# Minibinder variants against a HIT domain-containing protein

Target, a HIT domain-containing protein from Pseudomonadota: MAFELAPELQRDCIELATWPLCKVLLMNDCQYPWFILVPQVEGLREIIDLDAQQQLLFWQESKQLSELLMSVFEPDKLNVAALGNMVPQLHVHHIARYVNDAAWPKPVWGVNPAQPYTEAQLVELKKALAL

Starting minibinder, 94 residues: SEDAKLIVRLRYDIGNVKQNKDPRSEKGKEAVEYLIKNAAKLIKYMNLPPKYAKAAKRIKRKFKTADDKESKKLAKELIKLGHQIIAEVVKMRQ

The predicted pose of the binder on its target:
Amino acid sequence: MAFELAPELQRDCIELATWPLCKVLLMNDCQYPWFILVPQVEGLREIIDLDAQQQLLFWQESKQLSELLMSVFEPDKLNVAALGNMVPQLHVHHIARYVNDAAWPKPVWGVNPAQPYTEAQLVELKKALAL
Amino acid sequence: SEDAKLIVRLRYDIGNVKQNKDPRSEKGKEAVEYLIKNAAKLIKYMNLPPKYAKAAKRIKRKFKTADDKESKKLAKELIKLGHQIIAEVVKMRQ
Repeated sequence: MAFELAPELQRDCIELATWPLCKVLLMNDCQYPWFILVPQVEGLREIIDLDAQQQLLFWQESKQLSELLMSVFEPDKLNVAALGNMVPQLHVHHIARYVNDAAWPKPVWGVNPAQPYTEAQLVELKKALAL
Repeated sequence: SEDAKLIVRLRYDIGNVKQNKDPRSEKGKEAVEYLIKNAAKLIKYMNLPPKYAKAAKRIKRKFKTADDKESKKLAKELIKLGHQIIAEVVKMRQ
């Protein structure tokens, strides 16, 4: 069975990279450095649906992304979360947070309408990430 | 690249200053401080003309004693300066 990215993620995100296990996505909201890992395995709904080998790979890629975010954005905190009520396909958010960001101290969901990146913003972001 | 990281951080700082409507609030002050800090890093890293550092220092100094009206004016000036710094760096990279 072929893996497909959920329509909502295709609509709302910019695909940055395809890693050995995960697609690396950028949520198209320039208010937050908001990234999503989606394991490229058909039928996954929860982290525990990954077998032992896949969980090791996922954790390695989550660590890799998290270290990249710490280096590039120097955030005050990372928020890492899997919230599947609206989009059941397993996807794991990695969000760089600042005490001065628009949502602090709340989670970023539902605080402000999304503001898309401009092309100029994406050019610099991609250079900084080097993915 | 270090210049791309500094530009990216500065763009988020600009956005955060814009969203904090009260620059004298705790979050507003932090947003201003982050923008000034990252602007200074980018100015220094790229060795930009002295006028940019002078403008940033002037705005930082004036924030210390600004009332509500002046603080909002200074925040707008800081956003404009941030955009000007980014534009100068992008121009230099051609």

The site has two main parts. Binder helix 1 lies across a helical patch of the target, where nonpolar V72, F73, L125 and A128 are bordered by S71, E74, Q121, E124 and K127. The far end of helix 1 joins helix 2 in meeting a more polar target loop, Y98 to W104, centered on N100.

The structures and effects on binding here are all computed, so they are plausible estimates rather than measurements. Each mutant is built on and compared with the template, the best design so far, beginning with the starting minibinder. Mutations are always in the binder.

## N16I/Y34F

Binder N16 hydrogen-bonds to target N100, while Y34 on helix 2 bonds to target D76 and rests against Y98 and N100. Predicted outcome of N16I/Y34F: it greatly destabilizes the complex.

I16 still touches N100 but cannot hydrogen-bond, and F34 only grazes it. Binder N20 also loses its bond to the N100 backbone. Nonpolar replacements may suit this polar loop poorly, though the two effects cannot be separated.

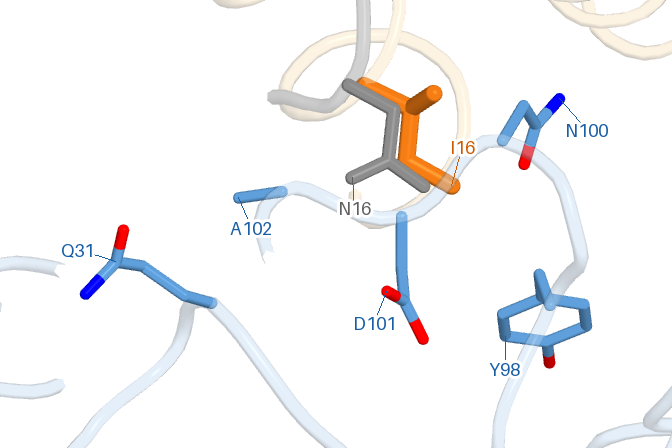
N16I near target N100, D101 and A102, with the old side chain gray, the new one orange and target residues blue. These views use one predicted model apiece and draw its polar contacts as dashes; the text counts only contacts that most of the models share.

## K27N

K27 on helix 2 lies against target N100 and hydrogen-bonds to the backbone of D101 and W104. The verdict on K27N is essentially unchanged predicted binding, and the template stays.

The shorter asparagine only brushes the loop. The lysine's bonds apparently add little, perhaps because water can replace them.

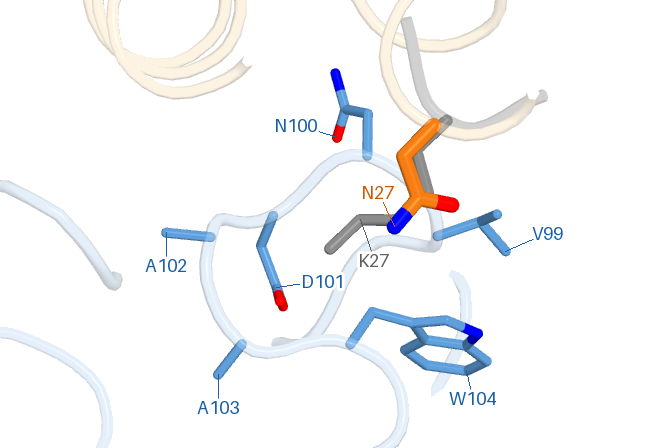
K27N beside the target loop from V99 to W104.

## Q19H/A31Y

Binder Q19 hydrogen-bonds to target Q31 and touches A102, and binder A31 sits against target N100. This mutant is predicted to bind far worse.

H19 loses both partners. Y31 bonds to target D76 and the V99 backbone, but binder N16 and N20 lose their bonds to N100. A large ring in place of a methyl group may disturb the fit around the loop, though H19 could share the blame.

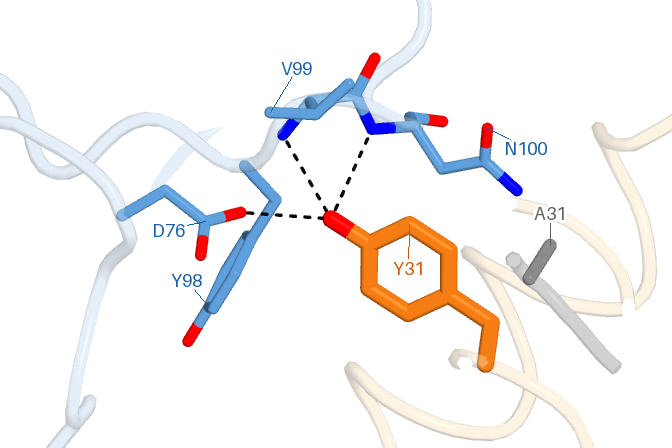
A31Y with target D76, Y98, V99 and N100.

## R9K/N16L

Binder R9 forms a salt bridge with target E74 and hydrogen-bonds to the backbone of S71 and V72. Binder N16 bonds to target N100. Against the template, R9K/N16L is modelled as far weaker.

K9 keeps only the salt bridge, and L16 touches target N100 and D101 without a hydrogen bond. Lysine lacks arginine's broad array of hydrogen-bond donors, and position 16 again puts hydrocarbon against a polar loop. Either could account for the loss.

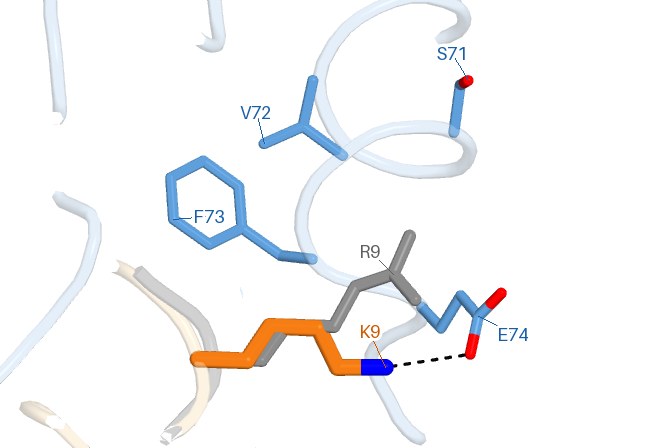
R9K with target S71, V72, F73 and E74.

## R11Y

R11 on helix 1 rests against target Q121. Predicted outcome of R11Y: it stabilizes the complex, and the mutant becomes the template.

Y11 also rests against Q121, while binder Y12 gains packing with target Y117 and binder K5 loses its bond to target S71. The gain belongs to this mutation, but the contacts do not clearly explain it. Removing a flexible, positively charged side chain may help.

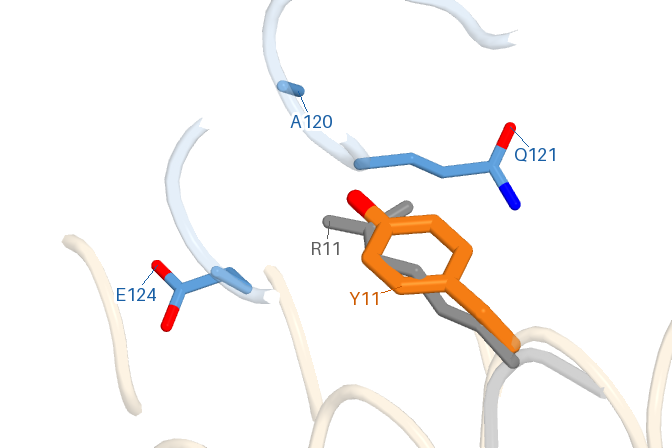
R11Y with target A120, Q121 and E124.

## Q19R/V32I

Binder Q19 contacts target Q31 and A102, while V32 on helix 2 has no lasting target contact. The computed verdict is about the same binding, so neither mutation is kept.

R19 lies against Q31 and hydrogen-bonds to target Q115, and I32 stays out of the interface. Trading one polar partner for another seems to be an even exchange.

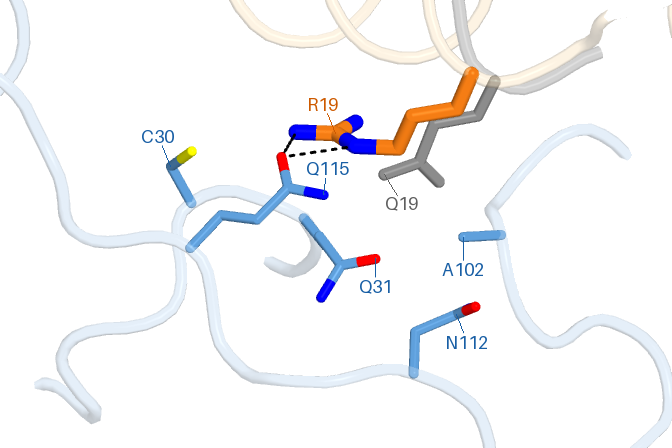
Q19R with target Q31, A102 and Q115.

## I7K/Y34N

Binder I7 lies against target E124, and binder Y34 bonds to target D76 and touches N100. This mutant is expected to bind worse.

K7 forms a salt bridge with E124, but binder R93 loses its own, so the new charge may simply displace an existing partner. N34 falls short of D76 and hardly reaches N100. Either mutation could carry the cost.

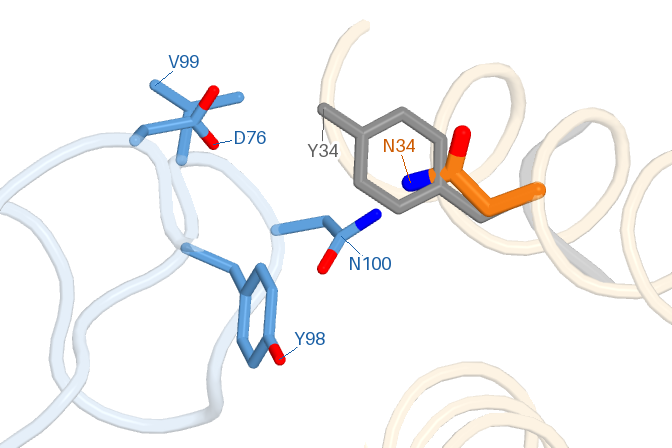
Y34N with target D76, Y98, V99 and N100.

## Y12L/Y34S

Binder Y12 contacts target Q31, Y32, P33 and F73 and hydrogen-bonds to Y117. Binder Y34 bonds to target D76. Against the template, Y12L/Y34S is predicted to be stronger, and both mutations are carried forward.

L12 settles against target P33, F73 and Y98, while S34 only skims N100. Leucine may fit this nonpolar cluster more comfortably than tyrosine, although its contribution is not isolated. Giving up hydrogen bonds need not make a design worse.

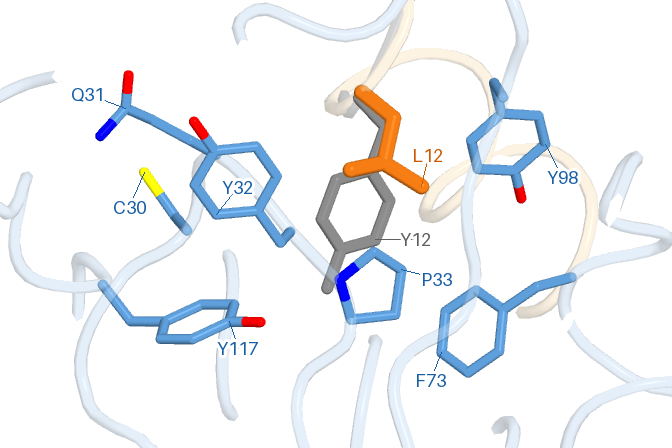
Y12L with target Q31, P33, F73, Y98 and Y117.

## V8Y/V90N

Binder V8 nestles against target F73, E124 and L125, while V90 on helix 4 just grazes E124. Predicted outcome of V8Y/V90N: it destabilizes the complex.

Y8 gains a hydrogen bond to target Y117, but binder K5 loses its bond to target S71, and binder R9 lets go of the S71 and V72 backbone. The larger ring probably shifts helix 1, though an effect of N90 cannot be excluded.

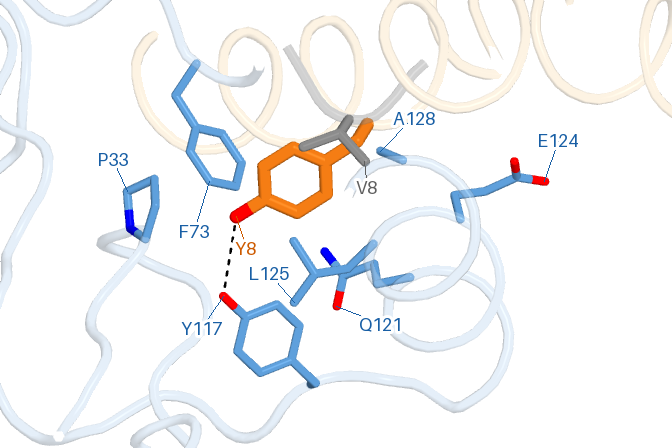
V8Y with target F73, Y117, E124 and L125.

## S34R

Binder S34 makes only glancing contact with target N100. The verdict on S34R is unchanged predicted binding, and serine stays.

R34 forms a salt bridge with target D76 and lies against Y98. The cost of ordering and desolvating a long charged side chain may cancel what these contacts offer.

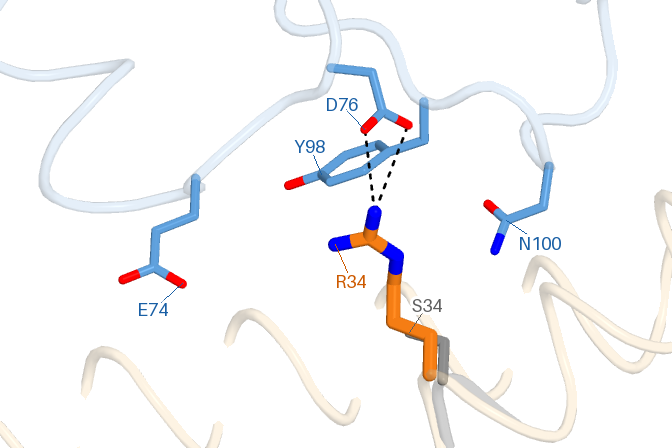
S34R with target E74, D76, Y98 and N100.

## D13H/E30S

D13 on helix 1 has no persistent target contact, and E30 on helix 2 only brushes target V99 and N100. This mutant is predicted to bind better and becomes the template.

H13 rests against target Y98. S30 hydrogen-bonds to N100 through both backbone and side chain, and binder S34 now bonds to N100 as well. A small serine may let helix 2 approach the loop, and removing negative charges near target D76 and D101 could also help. The credit belongs to the pair.

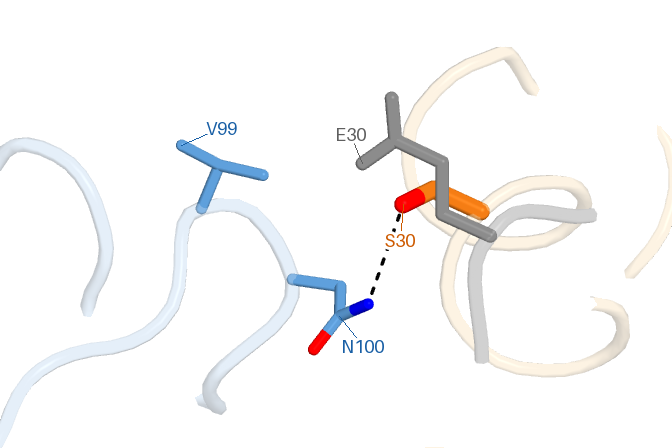
E30S with target V99 and N100.

## A4F/R9K

Binder A4 sits against target K127 and A128, and binder R9 engages target E74 and the S71 and V72 backbone. Against the template, A4F/R9K is modelled as weaker.

F4 adds contact with target E124, but the backbone hydrogen bond between binder S1 and target K127 disappears. K9 again keeps the salt bridge without the backbone bonds, which suggests that charge alone cannot replace arginine, though lysine is not tested by itself.

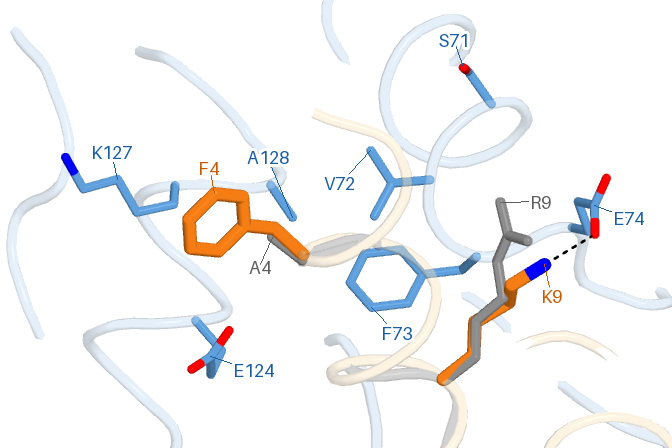
R9K and A4F with target S71 to E74, E124, K127 and A128.

## K27M/A31T

Binder K27 and A31 both touch target N100, and the lysine also bonds to the loop backbone. Predicted outcome of K27M/A31T: it leaves the complex about as stable, and neither mutation is kept.

Both new side chains still touch N100. The lysine's bonds vanish, as do those from binder N16 and N20 to N100. The contacts do not explain this tolerance, but it suggests that these bonds are not indispensable here.

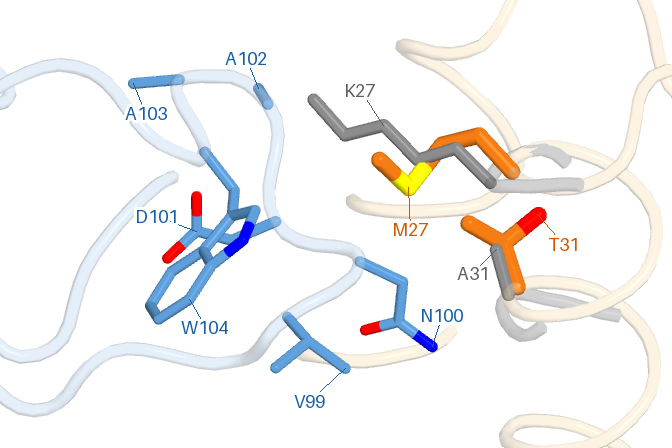
K27M and A31T beside the target loop from V99 to W104.

## A4L/S30A

Binder A4 touches target K127 and A128, and binder S30 hydrogen-bonds to target N100. The verdict on A4L/S30A is reduced predicted binding.

A30 keeps the backbone bond but has no hydroxyl to offer. L4 retains alanine's partners, while binder S1 loses its bond to K127 and binder K5 leaves A128. Crowding at the start of helix 1 and the missing hydroxyl are both plausible causes.

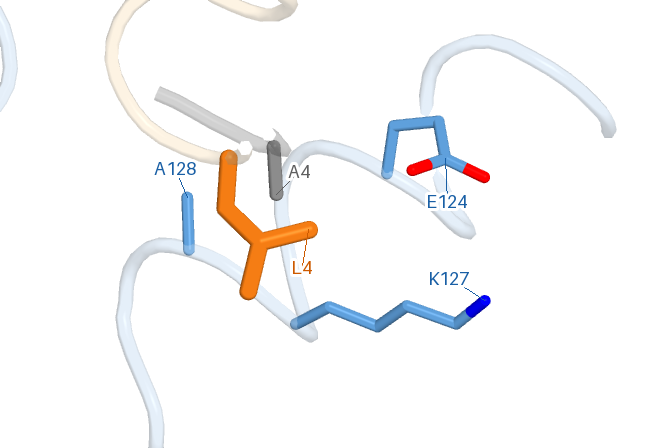
A4L with target E124, K127 and A128.

## Y11D/S34R

Binder Y11 rests against target Q121, and binder S34 bonds to target N100. This mutant is expected to bind about the same, so the template stays.

D11 hydrogen-bonds to Q121, and R34 again pairs with target D76. Unless the mutations offset each other, position 11 does not need a ring, and the earlier gain there may reflect the removal of arginine.

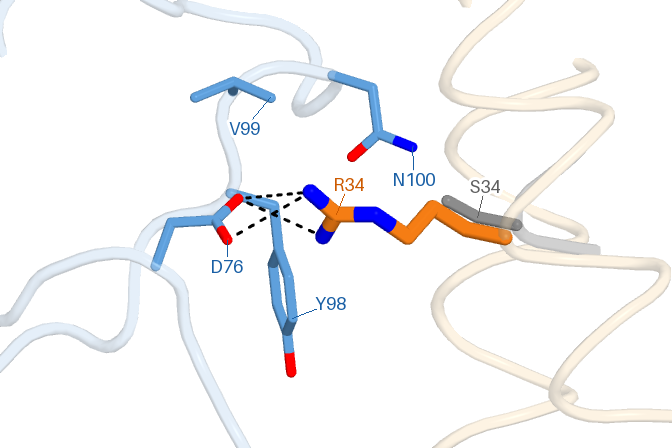
S34R with target D76, Y98, V99 and N100.

## K5M/V8H

Binder K5 hydrogen-bonds to target S71 and lies along V72 and A128. Binder V8 meets target F73, E124 and L125. Against the template, K5M/V8H is computed to be weaker.

M5 retains only V72, and H8 exchanges E124 for target Y117. Methionine cannot supply lysine's hydrogen bond, and a larger, polar histidine probably suits the nonpolar patch less well than valine. Their shares are unknown.

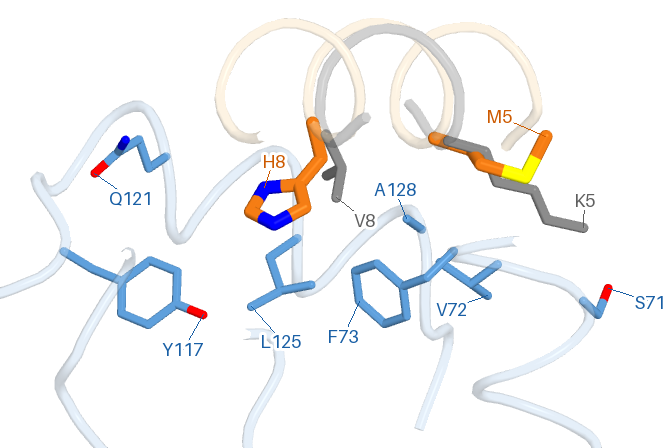
V8H and K5M with target S71, V72, F73, Y117, L125 and A128.

## R9Y/K27W

Binder R9 holds target E74 and the S71 and V72 backbone, while binder K27 bonds to the backbone of target D101 and W104. Predicted outcome of R9Y/K27W: it severely destabilizes the complex.

Y9 lies against target F73 and E74, and W27 against V99 and W104, but the salt bridge and backbone bonds are gone. Since position 27 has tolerated other changes, losing arginine is the likelier cause, though tryptophan's bulk may contribute.

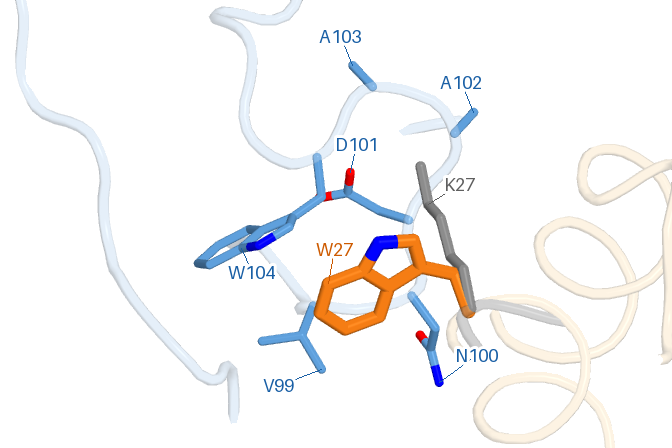
K27W beside the target loop from V99 to W104.

## A4M/H13L

Binder A4 touches target K127 and A128, and binder H13 rests against target Y98. The verdict on A4M/H13L is sharply reduced predicted binding.

L13 loses Y98 and only grazes target N100. M4 keeps alanine's partners, but binder S1 loses its backbone bond to K127, as with the other large residues at position 4. Bulk there and the loss of a flat ring beside Y98 may both matter.

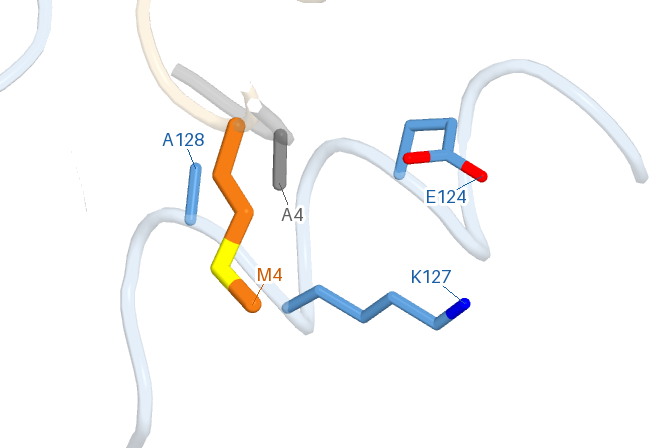
A4M with target E124, K127 and A128.

## K27H/A31Y

Binder K27 bonds to the backbone of target D101 and W104, and binder A31 sits against target N100. This mutant is predicted to bind worse.

H27 makes no lasting contact. Y31 bonds to the N100 backbone, but binder H13 leaves target Y98 and binder S1 releases target K127. Both mutants containing A31Y lose contacts elsewhere, suggesting that tyrosine is too large here, although neither isolates it.

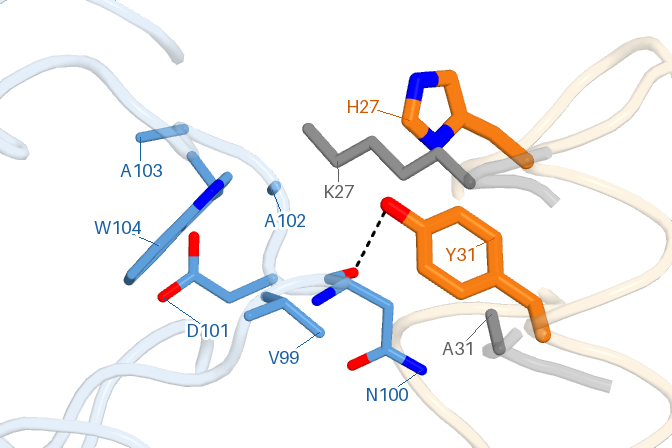
K27H and A31Y beside the target loop from V99 to W104.

## R11Y/Y12L/D13H/E30S/Y34S

The best design combines these mutations. It is predicted to bind far better than the starting minibinder, and its interface is modelled with confidence.

Final sequence: SEDAKLIVRLYLHIGNVKQNKDPRSEKGKSAVESLIKNAAKLIKYMNLPPKYAKAAKRIKRKFKTADDKESKKLAKELIKLGHQIIAEVVKMRQ

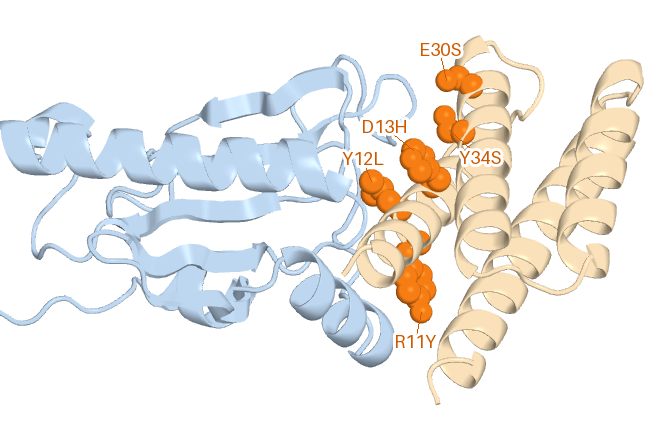
The whole final complex, with the target pale blue, the binder pale orange and side chains that differ from the start as orange spheres.

## What the predictions favor

On the target's helical patch, the predictions favor compact nonpolar binder residues: A4 against target K127 and A128, and V8 against F73 and L125. Beside them, binder K5 bonds to target S71, and binder R9 combines a salt bridge to target E74 with backbone hydrogen bonds. Binder position 11 does better with tyrosine than arginine and appears to accept aspartate. Farther along, binder L12 and H13 supply an aliphatic side chain and a ring against target Y98.

Around target N100, the predictions favor small or neutral polar binder residues: N16, S30, A31 and S34. Position 34 also accepts arginine, position 19 tolerates it too, and position 27 accepts asparagine or methionine, all without gain.

Most of these preferences rest on paired mutations. With that limit, the predictions argue against bulk at binder positions 4, 8 and 31, nonpolar side chains at 16, and replacing R9. They favor a close fit of both helices over any added contact that unsettles the rest of the interface.